# Mutating a minibinder against a bacterial DUF433 protein

The surface covered by this 94-residue minibinder lay across helices and adjoining loops of a bacterial DUF433 domain-containing protein. It mixed hydrophobic side chains, charged groups and exposed backbone. All structures and binding effects described here were computed, and none has been checked by experiment.

Target sequence: MQHEEIIQSNPEILGGVPLFTGTRVPVRSLFDHLEAGDSIDDFLKGFPSVRREQVIALLEISQEVPS

Starting binder sequence: MRMTKDEAKRELRRRIEAVKGGRDKEEIIRRMEGYMDRIAEEREAGEDYREIAEEVIREFNEEMNALYASDDPESFYDAEYRDIALIVFRQLIR

In silico complex, binder last:
Amino acid sequence: MQHEEIIQSNPEILGGVPLFTGTRVPVRSLFDHLEAGDSIDDFLKGFPSVRREQVIALLEISQEVPS
Amino acid sequence: MRMTKDEAKRELRRRIEAVKGGRDKEEIIRRMEGYMDRIAEEREAGEDYREIAEEVIREFNEEMNALYASDDPESFYDAEYRDIALIVFRQLIR
């Protein structure tokens, strides 16, 4: 899955806040939910416009960032 | 980490007041604080609060998703309040 198929930023939408592509759901919301102890399934139930493959792909990209 | 009711109310207000737009911060804060009070009461009484908690979550999710679907720019912030409220609420009931 291409990066643009997962995350989209538009400077005209909230100053370029990263959103799941095809939605107005902030990517930050996924991480906030996970940090709070929600499962991926919990998140997807609450954000039906977001697809599981987008979440999985985003997490795979995040794992590639060195700590 | 499980929040107490008082910690959850403080975090809820702090995070929602930090959002720079939207229309009804105080209304959302008061609604969620009321649900937090109800959960604490049910918990203290030894009642099963899970059904109430699920109903609150469904209510806020439905409102949030309708707001995200709107083209109105302010609706984005209104949805953000509800997302924050849900996150803090889940930390309380966990």

At the start, binder helix 3 lay against target R24, P26, G46 and F47. Helix 4 ran from target L14 past S29, D32 and H33 to A36 and D38, while helix 1 reached target D32. Each trial was built on the working design, meaning the best design up to that point, and compared with it.

## 1. S70->Q

The S70->Q variant was predicted to be a much weaker binder than the starting design. Binder S70, in the loop after helix 3, had hydrogen-bonded to target R24 through its backbone, and with glutamine there was no reliable model of the complex. Glutamine has the same backbone groups, so the longer side chain may have disturbed the loop's shape.

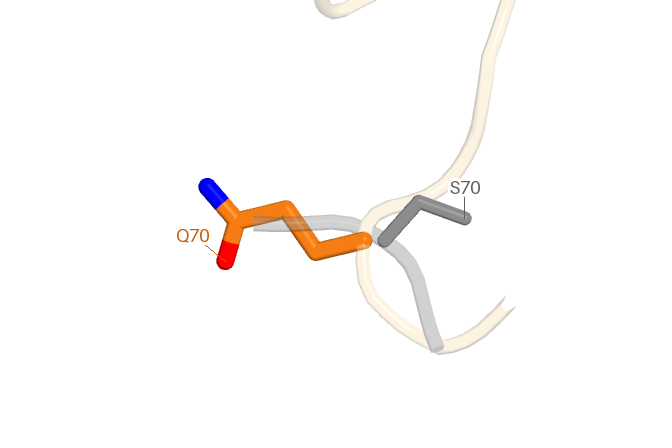
S70->Q is shown with no target residue near enough to draw, in the close-up colours of gray for the old side chain, orange for the new and blue for the target. Each close-up shows one of several predicted models, with close polar atoms joined by dashes; the text goes by what most predictions agree on, which may be fewer bonds.

## 2. D83->G

For D83->G, the computed result was a loss of binding relative to the working design. D83 on binder helix 4 had hydrogen-bonded to target S29 and H33, and the variant could not be placed with confidence. Glycine removes the carboxylate that accepted those bonds and also tends to loosen helices, so either effect could have contributed.

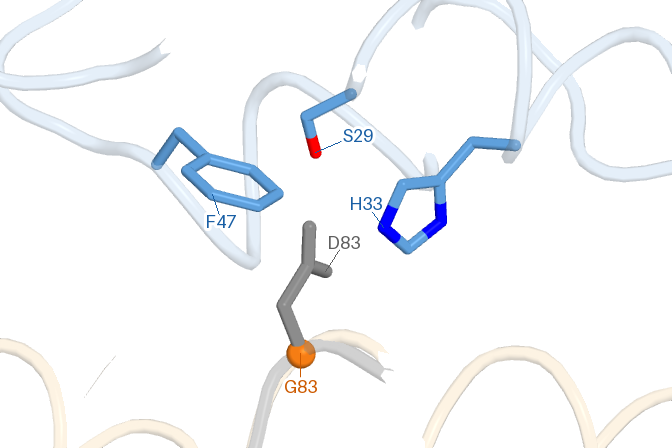
D83->G is overlaid on the earlier pose, beside target S29, H33 and F47.

## 3. M64->A/F76->Y

The modelled complex with M64->A/F76->Y bound far less tightly than the working design. Binder M64 on helix 3 had rested on target F47, and F76 on helix 4 against target L14 and P26. Alanine gives up most of methionine's reach, while tyrosine adds a hydroxyl to the ring. No dependable pose emerged, and the trial could not separate the two mutations.

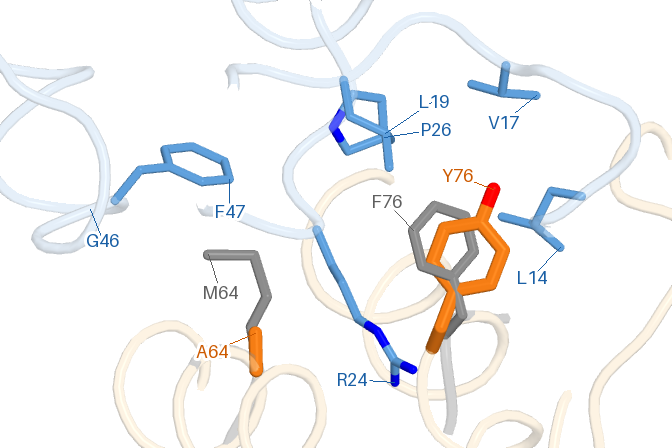
M64->A/F76->Y is overlaid on the earlier pose, with target residues including L14, P26 and F47.

## 4. D72->F/F76->W

Upon D72->F/F76->W, the complex was predicted to form much less readily. Binder loop residue D72 had only grazed target R24, while F76 lay on target L14 and P26. The pair removed a negative charge near an arginine and added aromatic bulk at both sites. The binding mode became uncertain, and neither mutation could be singled out.

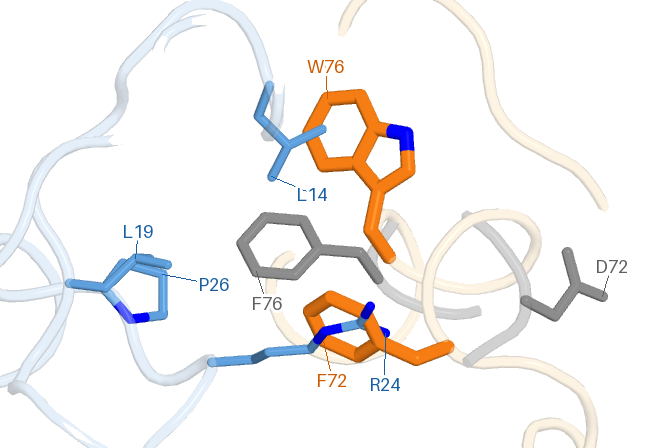
D72->F/F76->W is overlaid on the earlier pose, near target L14, L19, R24 and P26.

## 5. Y68->W

The Y68->W variant was a weaker predicted binder than the working design. Y68 on binder helix 3 had nestled against target R24, P26 and F47, and the tryptophan variant had no trustworthy placement. A wider, fused ring may simply have been the wrong shape for a site that tyrosine already filled.

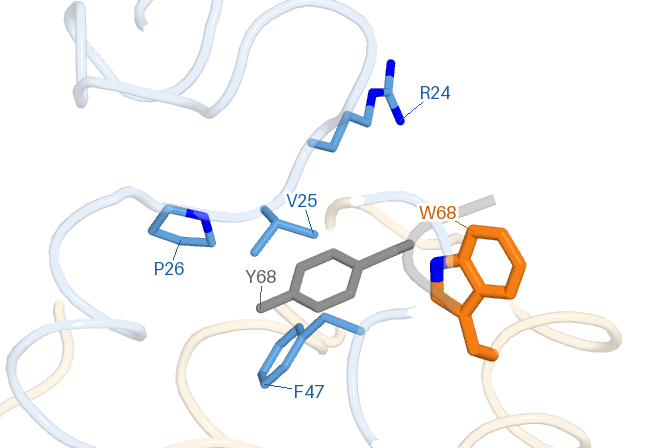
Y68->W is overlaid on the earlier pose, among target R24, V25, P26 and F47.

## 6. M64->R

With M64->R, the calculation gave a gain in binding over the working design. Like methionine, arginine at this helix 3 position lay against target F47, but it also hydrogen-bonded to the backbone of target G46. Binder D83 picked up packing against target H33 as well. Arginine probably suited the site because its long stem could cover the ring while its polar tip reached a carbonyl. This variant became the working design.

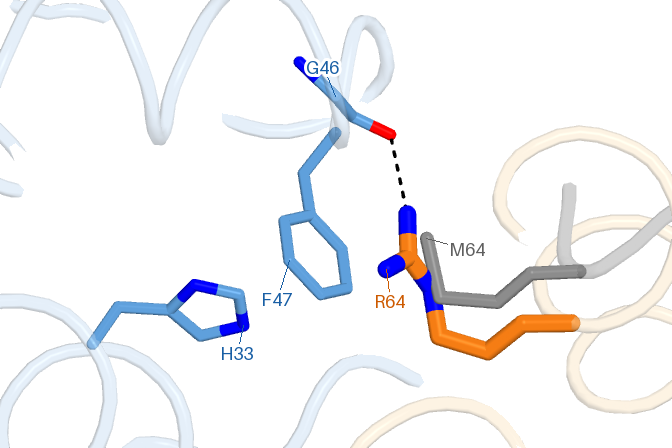
M64->R is shown with target H33, G46 and F47.

## 7. N65->L

The complex with N65->L was expected to bind far less tightly than the working design. N65 on binder helix 3 had hydrogen-bonded to the backbone of target G46, and no convincing pose survived the mutation. Leucine is similar in size but has no amide, which suggested that this spot needed a polar partner for the target backbone.

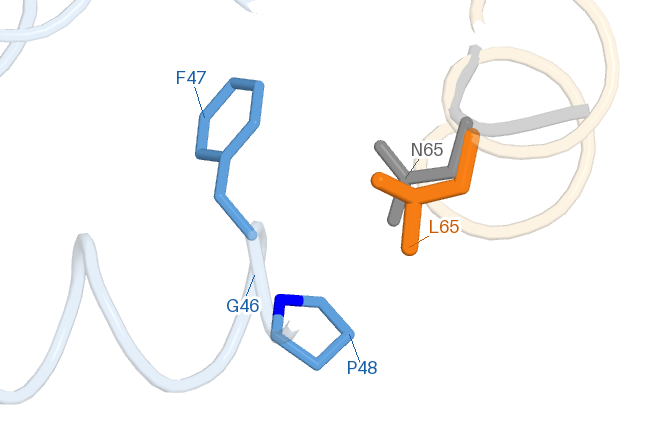
N65->L is overlaid on the earlier pose, next to target G46, F47 and P48.

## 8. Q91->V

Upon Q91->V, the modelled complex formed about as readily as before. Q91, late in binder helix 4, had leaned on target A36, which the shorter valine hardly reached. Binder R94 also lost its hydrogen bond to the backbone of target G37. These peripheral contacts apparently mattered little, and the working design kept Q91.

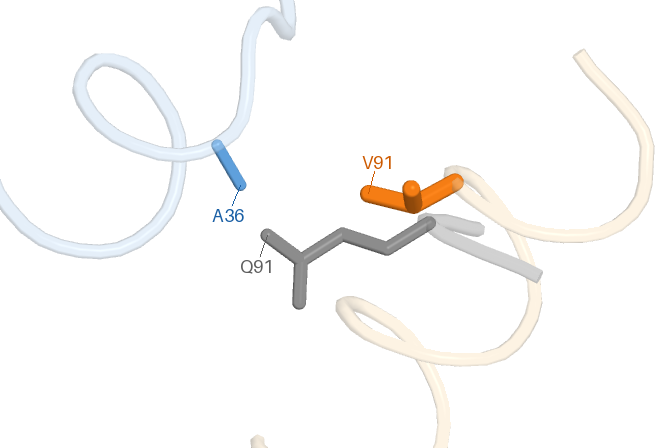
Q91->V is shown beside target A36.

## 9. R94->Y

The R94->Y variant was essentially no different from the working design in predicted binding. The binder's terminal arginine had touched target G37 and hydrogen-bonded to the backbone of target A36 and G37. Tyrosine held no lasting contact, although binder F76 gained one with target V17. Chain ends are often mobile, which may have made those bonds cheap to lose. R94 stayed.

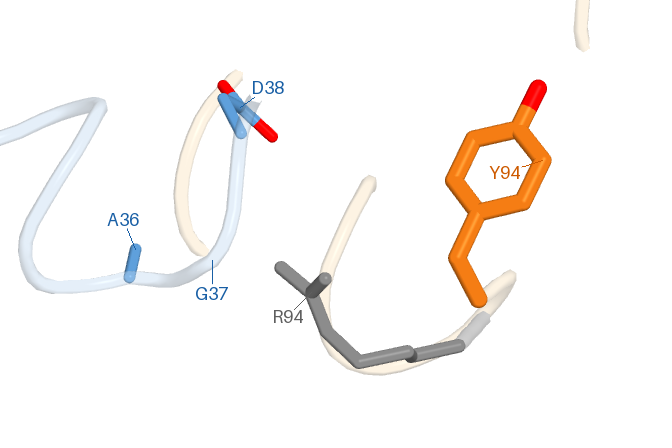
R94->Y is shown with target A36, G37 and D38.

## 10. I87->G

For I87->G, the prediction was a large loss of binding relative to the working design. I87 on binder helix 4 had sat against target D32 and H33, and the glycine variant found no reliable pose. Even polar residues offer surfaces to pack against. Removing the side chain probably left a gap there and may also have weakened the helix.

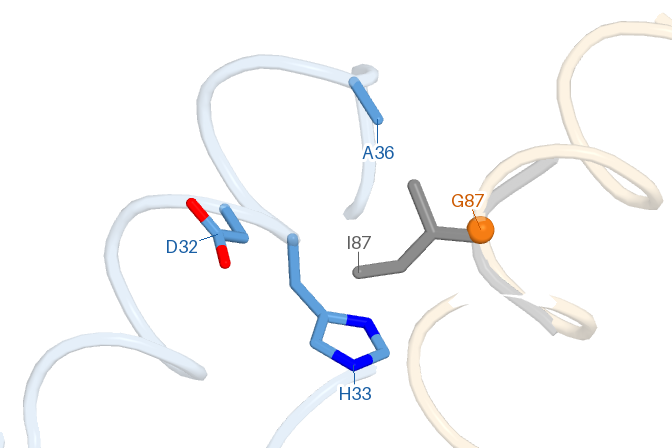
I87->G is overlaid on the earlier pose, facing target D32, H33 and A36.

## 11. I87->V/R90->K

The computed complex with I87->V/R90->K bound more tightly than the working design. On binder helix 4, valine preserved isoleucine's packing against target D32 and H33. R90 had formed salt bridges with target D38 and D42. Lysine lost the one to D42, kept its packing and salt bridge with D38, and added a hydrogen bond to target H33. Binder R94 traded its backbone bonds to target A36 and G37 for one to target E35.

The smaller side chains may have let the helix seat better, but their separate effects were unknown. Both were carried forward.

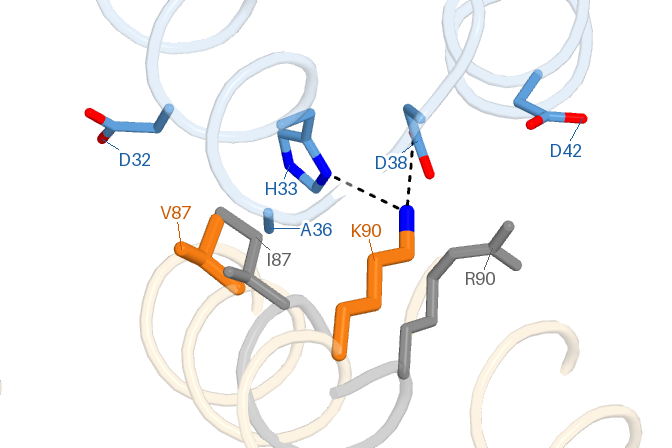
I87->V/R90->K is shown with target D32, H33, A36, D38 and D42.

## 12. R15->N/R94->L

Upon R15->N/R94->L, the predicted complex formed far less readily. R15 on binder helix 1 had made a salt bridge with target D32, despite lying near the positive target R28. The binder shifted, leaving N15 against target L14. L94 had no stable contact, whereas R94 had touched target A36 and bonded to the backbone of E35. Since position 94 had tolerated tyrosine, the lost salt bridge was the likelier cause, though it was not tested alone.

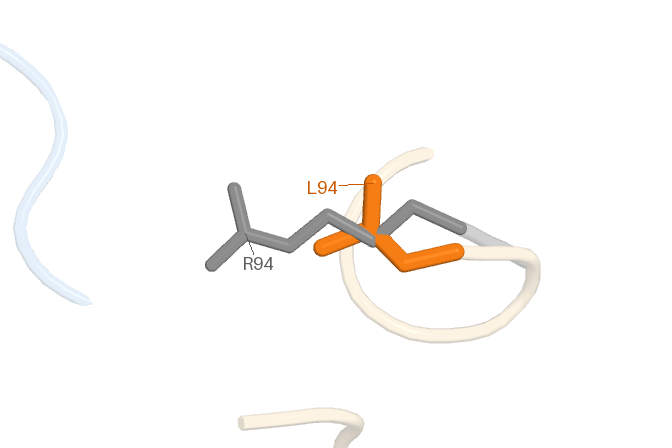
R94->L is shown with the old binder laid onto the new pose and no target residue near enough to draw.

## 13. F76->T/D83->Y

The F76->T/D83->Y variant was modelled as a much weaker binder than the working design, and its placement was unreliable. Both mutations lay on binder helix 4. Threonine removed the ring that had covered target L14 and P26, while tyrosine put a bulky ring where D83 had bonded to target S29 and H33. The result agreed with the earlier cost of losing D83, but either mutation could have done harm.

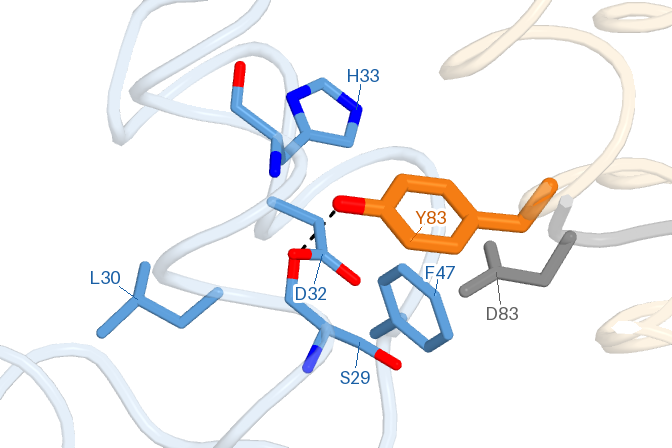
D83->Y is shown with target S29, L30, D32, H33 and F47.

## 14. D6->E

For D6->E, computed binding was roughly at parity with the working design. Neither residue at this position on binder helix 1 kept contact with the target. Lengthening an acidic side chain away from the interface gave little reason for a change, and it was not adopted.

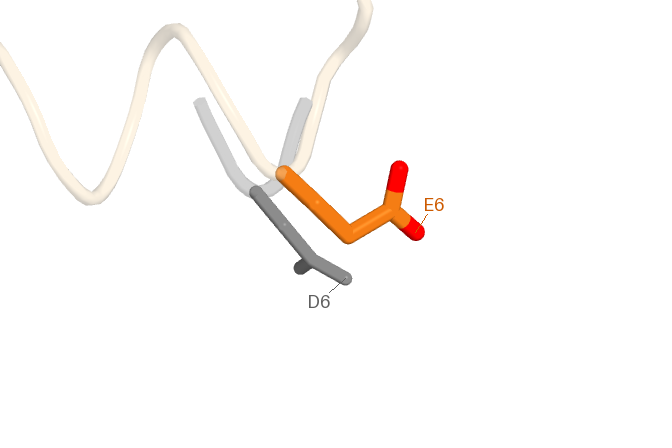
D6->E is shown with no target residue close enough to appear.

## 15. E42->L/F76->Y

The complex with E42->L/F76->Y was predicted to bind more tightly than the working design. Position 42 on binder helix 2 had no steady target contact before or after. F76 had lain on target L14 and P26, whereas Y76 packed against target I13, L14 and R24 and hydrogen-bonded to R24. That offered a plausible explanation, though an indirect effect of L42 could not be excluded.

Both mutations entered the working design. The result also cast suspicion on M64->A in trial 3, although the surrounding sequence had changed since then.

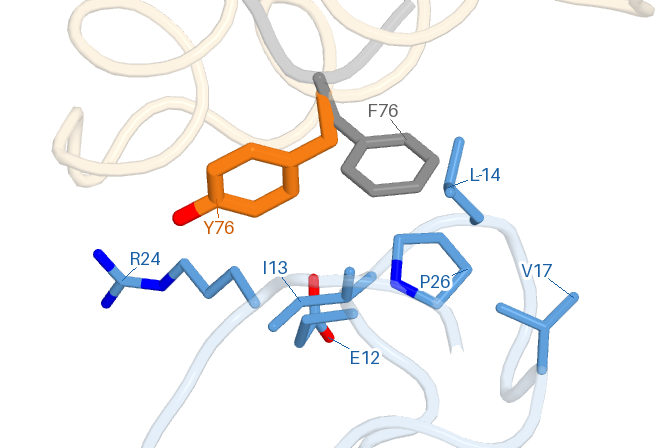
F76->Y is shown with target residues including I13, L14, R24 and P26.

## 16. E41->D

Upon E41->D, the complex was expected to form about as readily as before. This position on binder helix 2 stayed clear of the target with either residue. The charge was preserved and the shortening apparently mattered little, so the working design retained E41.

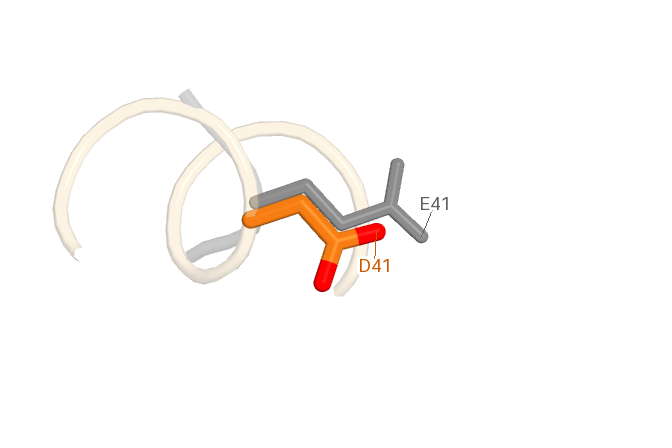
E41->D is shown with no target residue within drawing range.

## 17. Y76->W

The Y76->W variant was a stronger predicted binder than the working design and replaced it. Tryptophan kept the packing against target I13, L14 and R24 but gave up the hydrogen bond to R24. Neighbouring binder Y77 gained a hydrogen bond to the backbone of target G15. Broad aromatic coverage therefore seemed more valuable at 76 than the hydroxyl. In hindsight, the loss in trial 4 may have come from D72->F or from the different background.

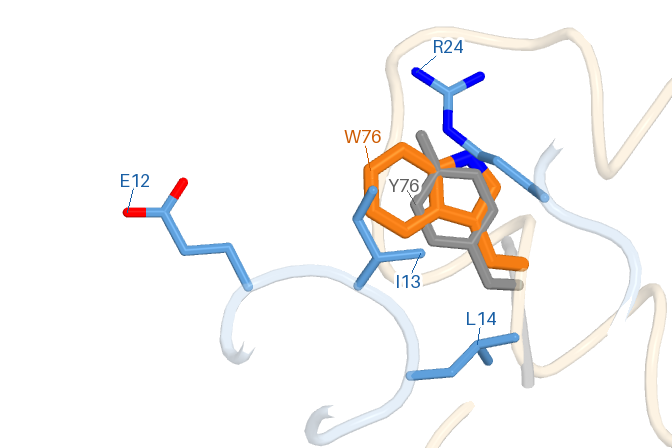
Y76->W is shown against target E12, I13, L14 and R24.

## 18. R15->Q/E80->L

For R15->Q/E80->L, the modelled result was a large loss of binding relative to the working design. The pose moved, and Q15 only brushed target L58, E60 and I61, having lost arginine's salt bridge to target D32. Position 80 on binder helix 4 went from touching target L14 to touching P18. Binder D71 lost a salt bridge to target R24, and D83 its packing on target H33. As in trial 12, the binder shifted when R15 was replaced, but again a second mutation shared the suspicion.

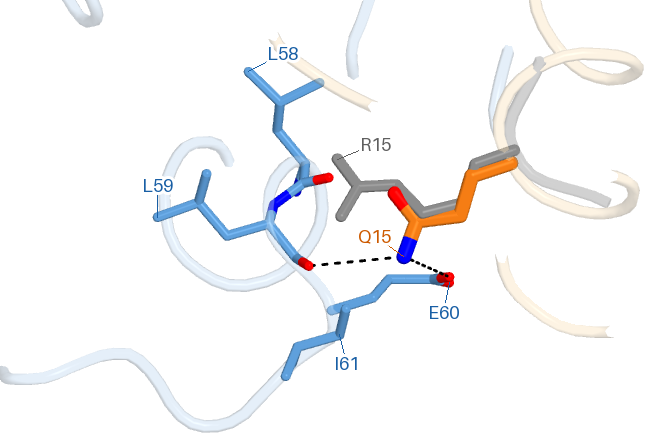
R15->Q is shown with the old binder laid onto the new pose, near target L58, L59, E60 and I61.

## What the predictions favored

The best design came from trial 17 and differed from the start by E42->L/M64->R/F76->W/I87->V/R90->K. It was predicted to bind far better than the starting design, with a confidently modelled interface.

Final binder sequence: MRMTKDEAKRELRRRIEAVKGGRDKEEIIRRMEGYMDRIAELREAGEDYREIAEEVIREFNEERNALYASDDPESWYDAEYRDIALVVFKQLIR

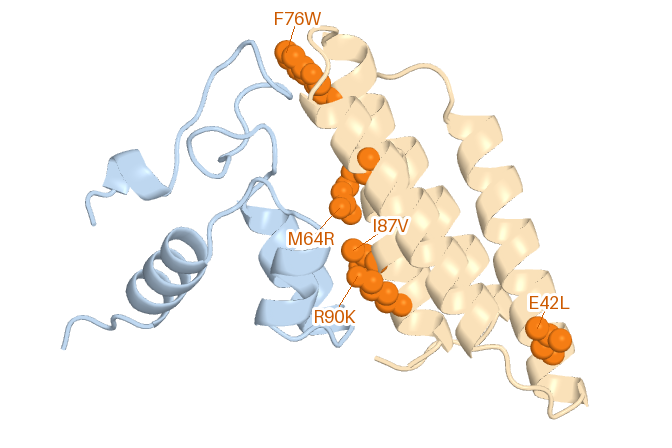
The whole final complex is shown with the target in pale blue, the binder in pale orange and the side chains that differ from the start as orange spheres.

Around the target's R24 loop, the predictions favored aromatic packing of the right shape: tryptophan at binder 76 against target I13, L14 and R24, but tyrosine at 68 against target R24, V25 and P26. They also favored keeping serine at 70. At target G46 and F47, they preferred binder R64 and N65, which together covered the ring and hydrogen-bonded to the backbone.

Along helix 4, the favored set was aspartate at 83 for target S29 and H33, a branched hydrophobic residue at 87 for D32 and H33, and lysine at 90 for H33 and D38. Valine at 87 and lysine at 90 were supported only as a pair. Binder R15, opposite target D32, also looked worth keeping, on the evidence of double mutants.

The changes to avoid, according to the models, were glycine at 83 or 87, leucine at 65, tryptophan at 68 and glutamine at 70. The single mutations tried at binder 6, 41, 91 and 94 made little predicted difference.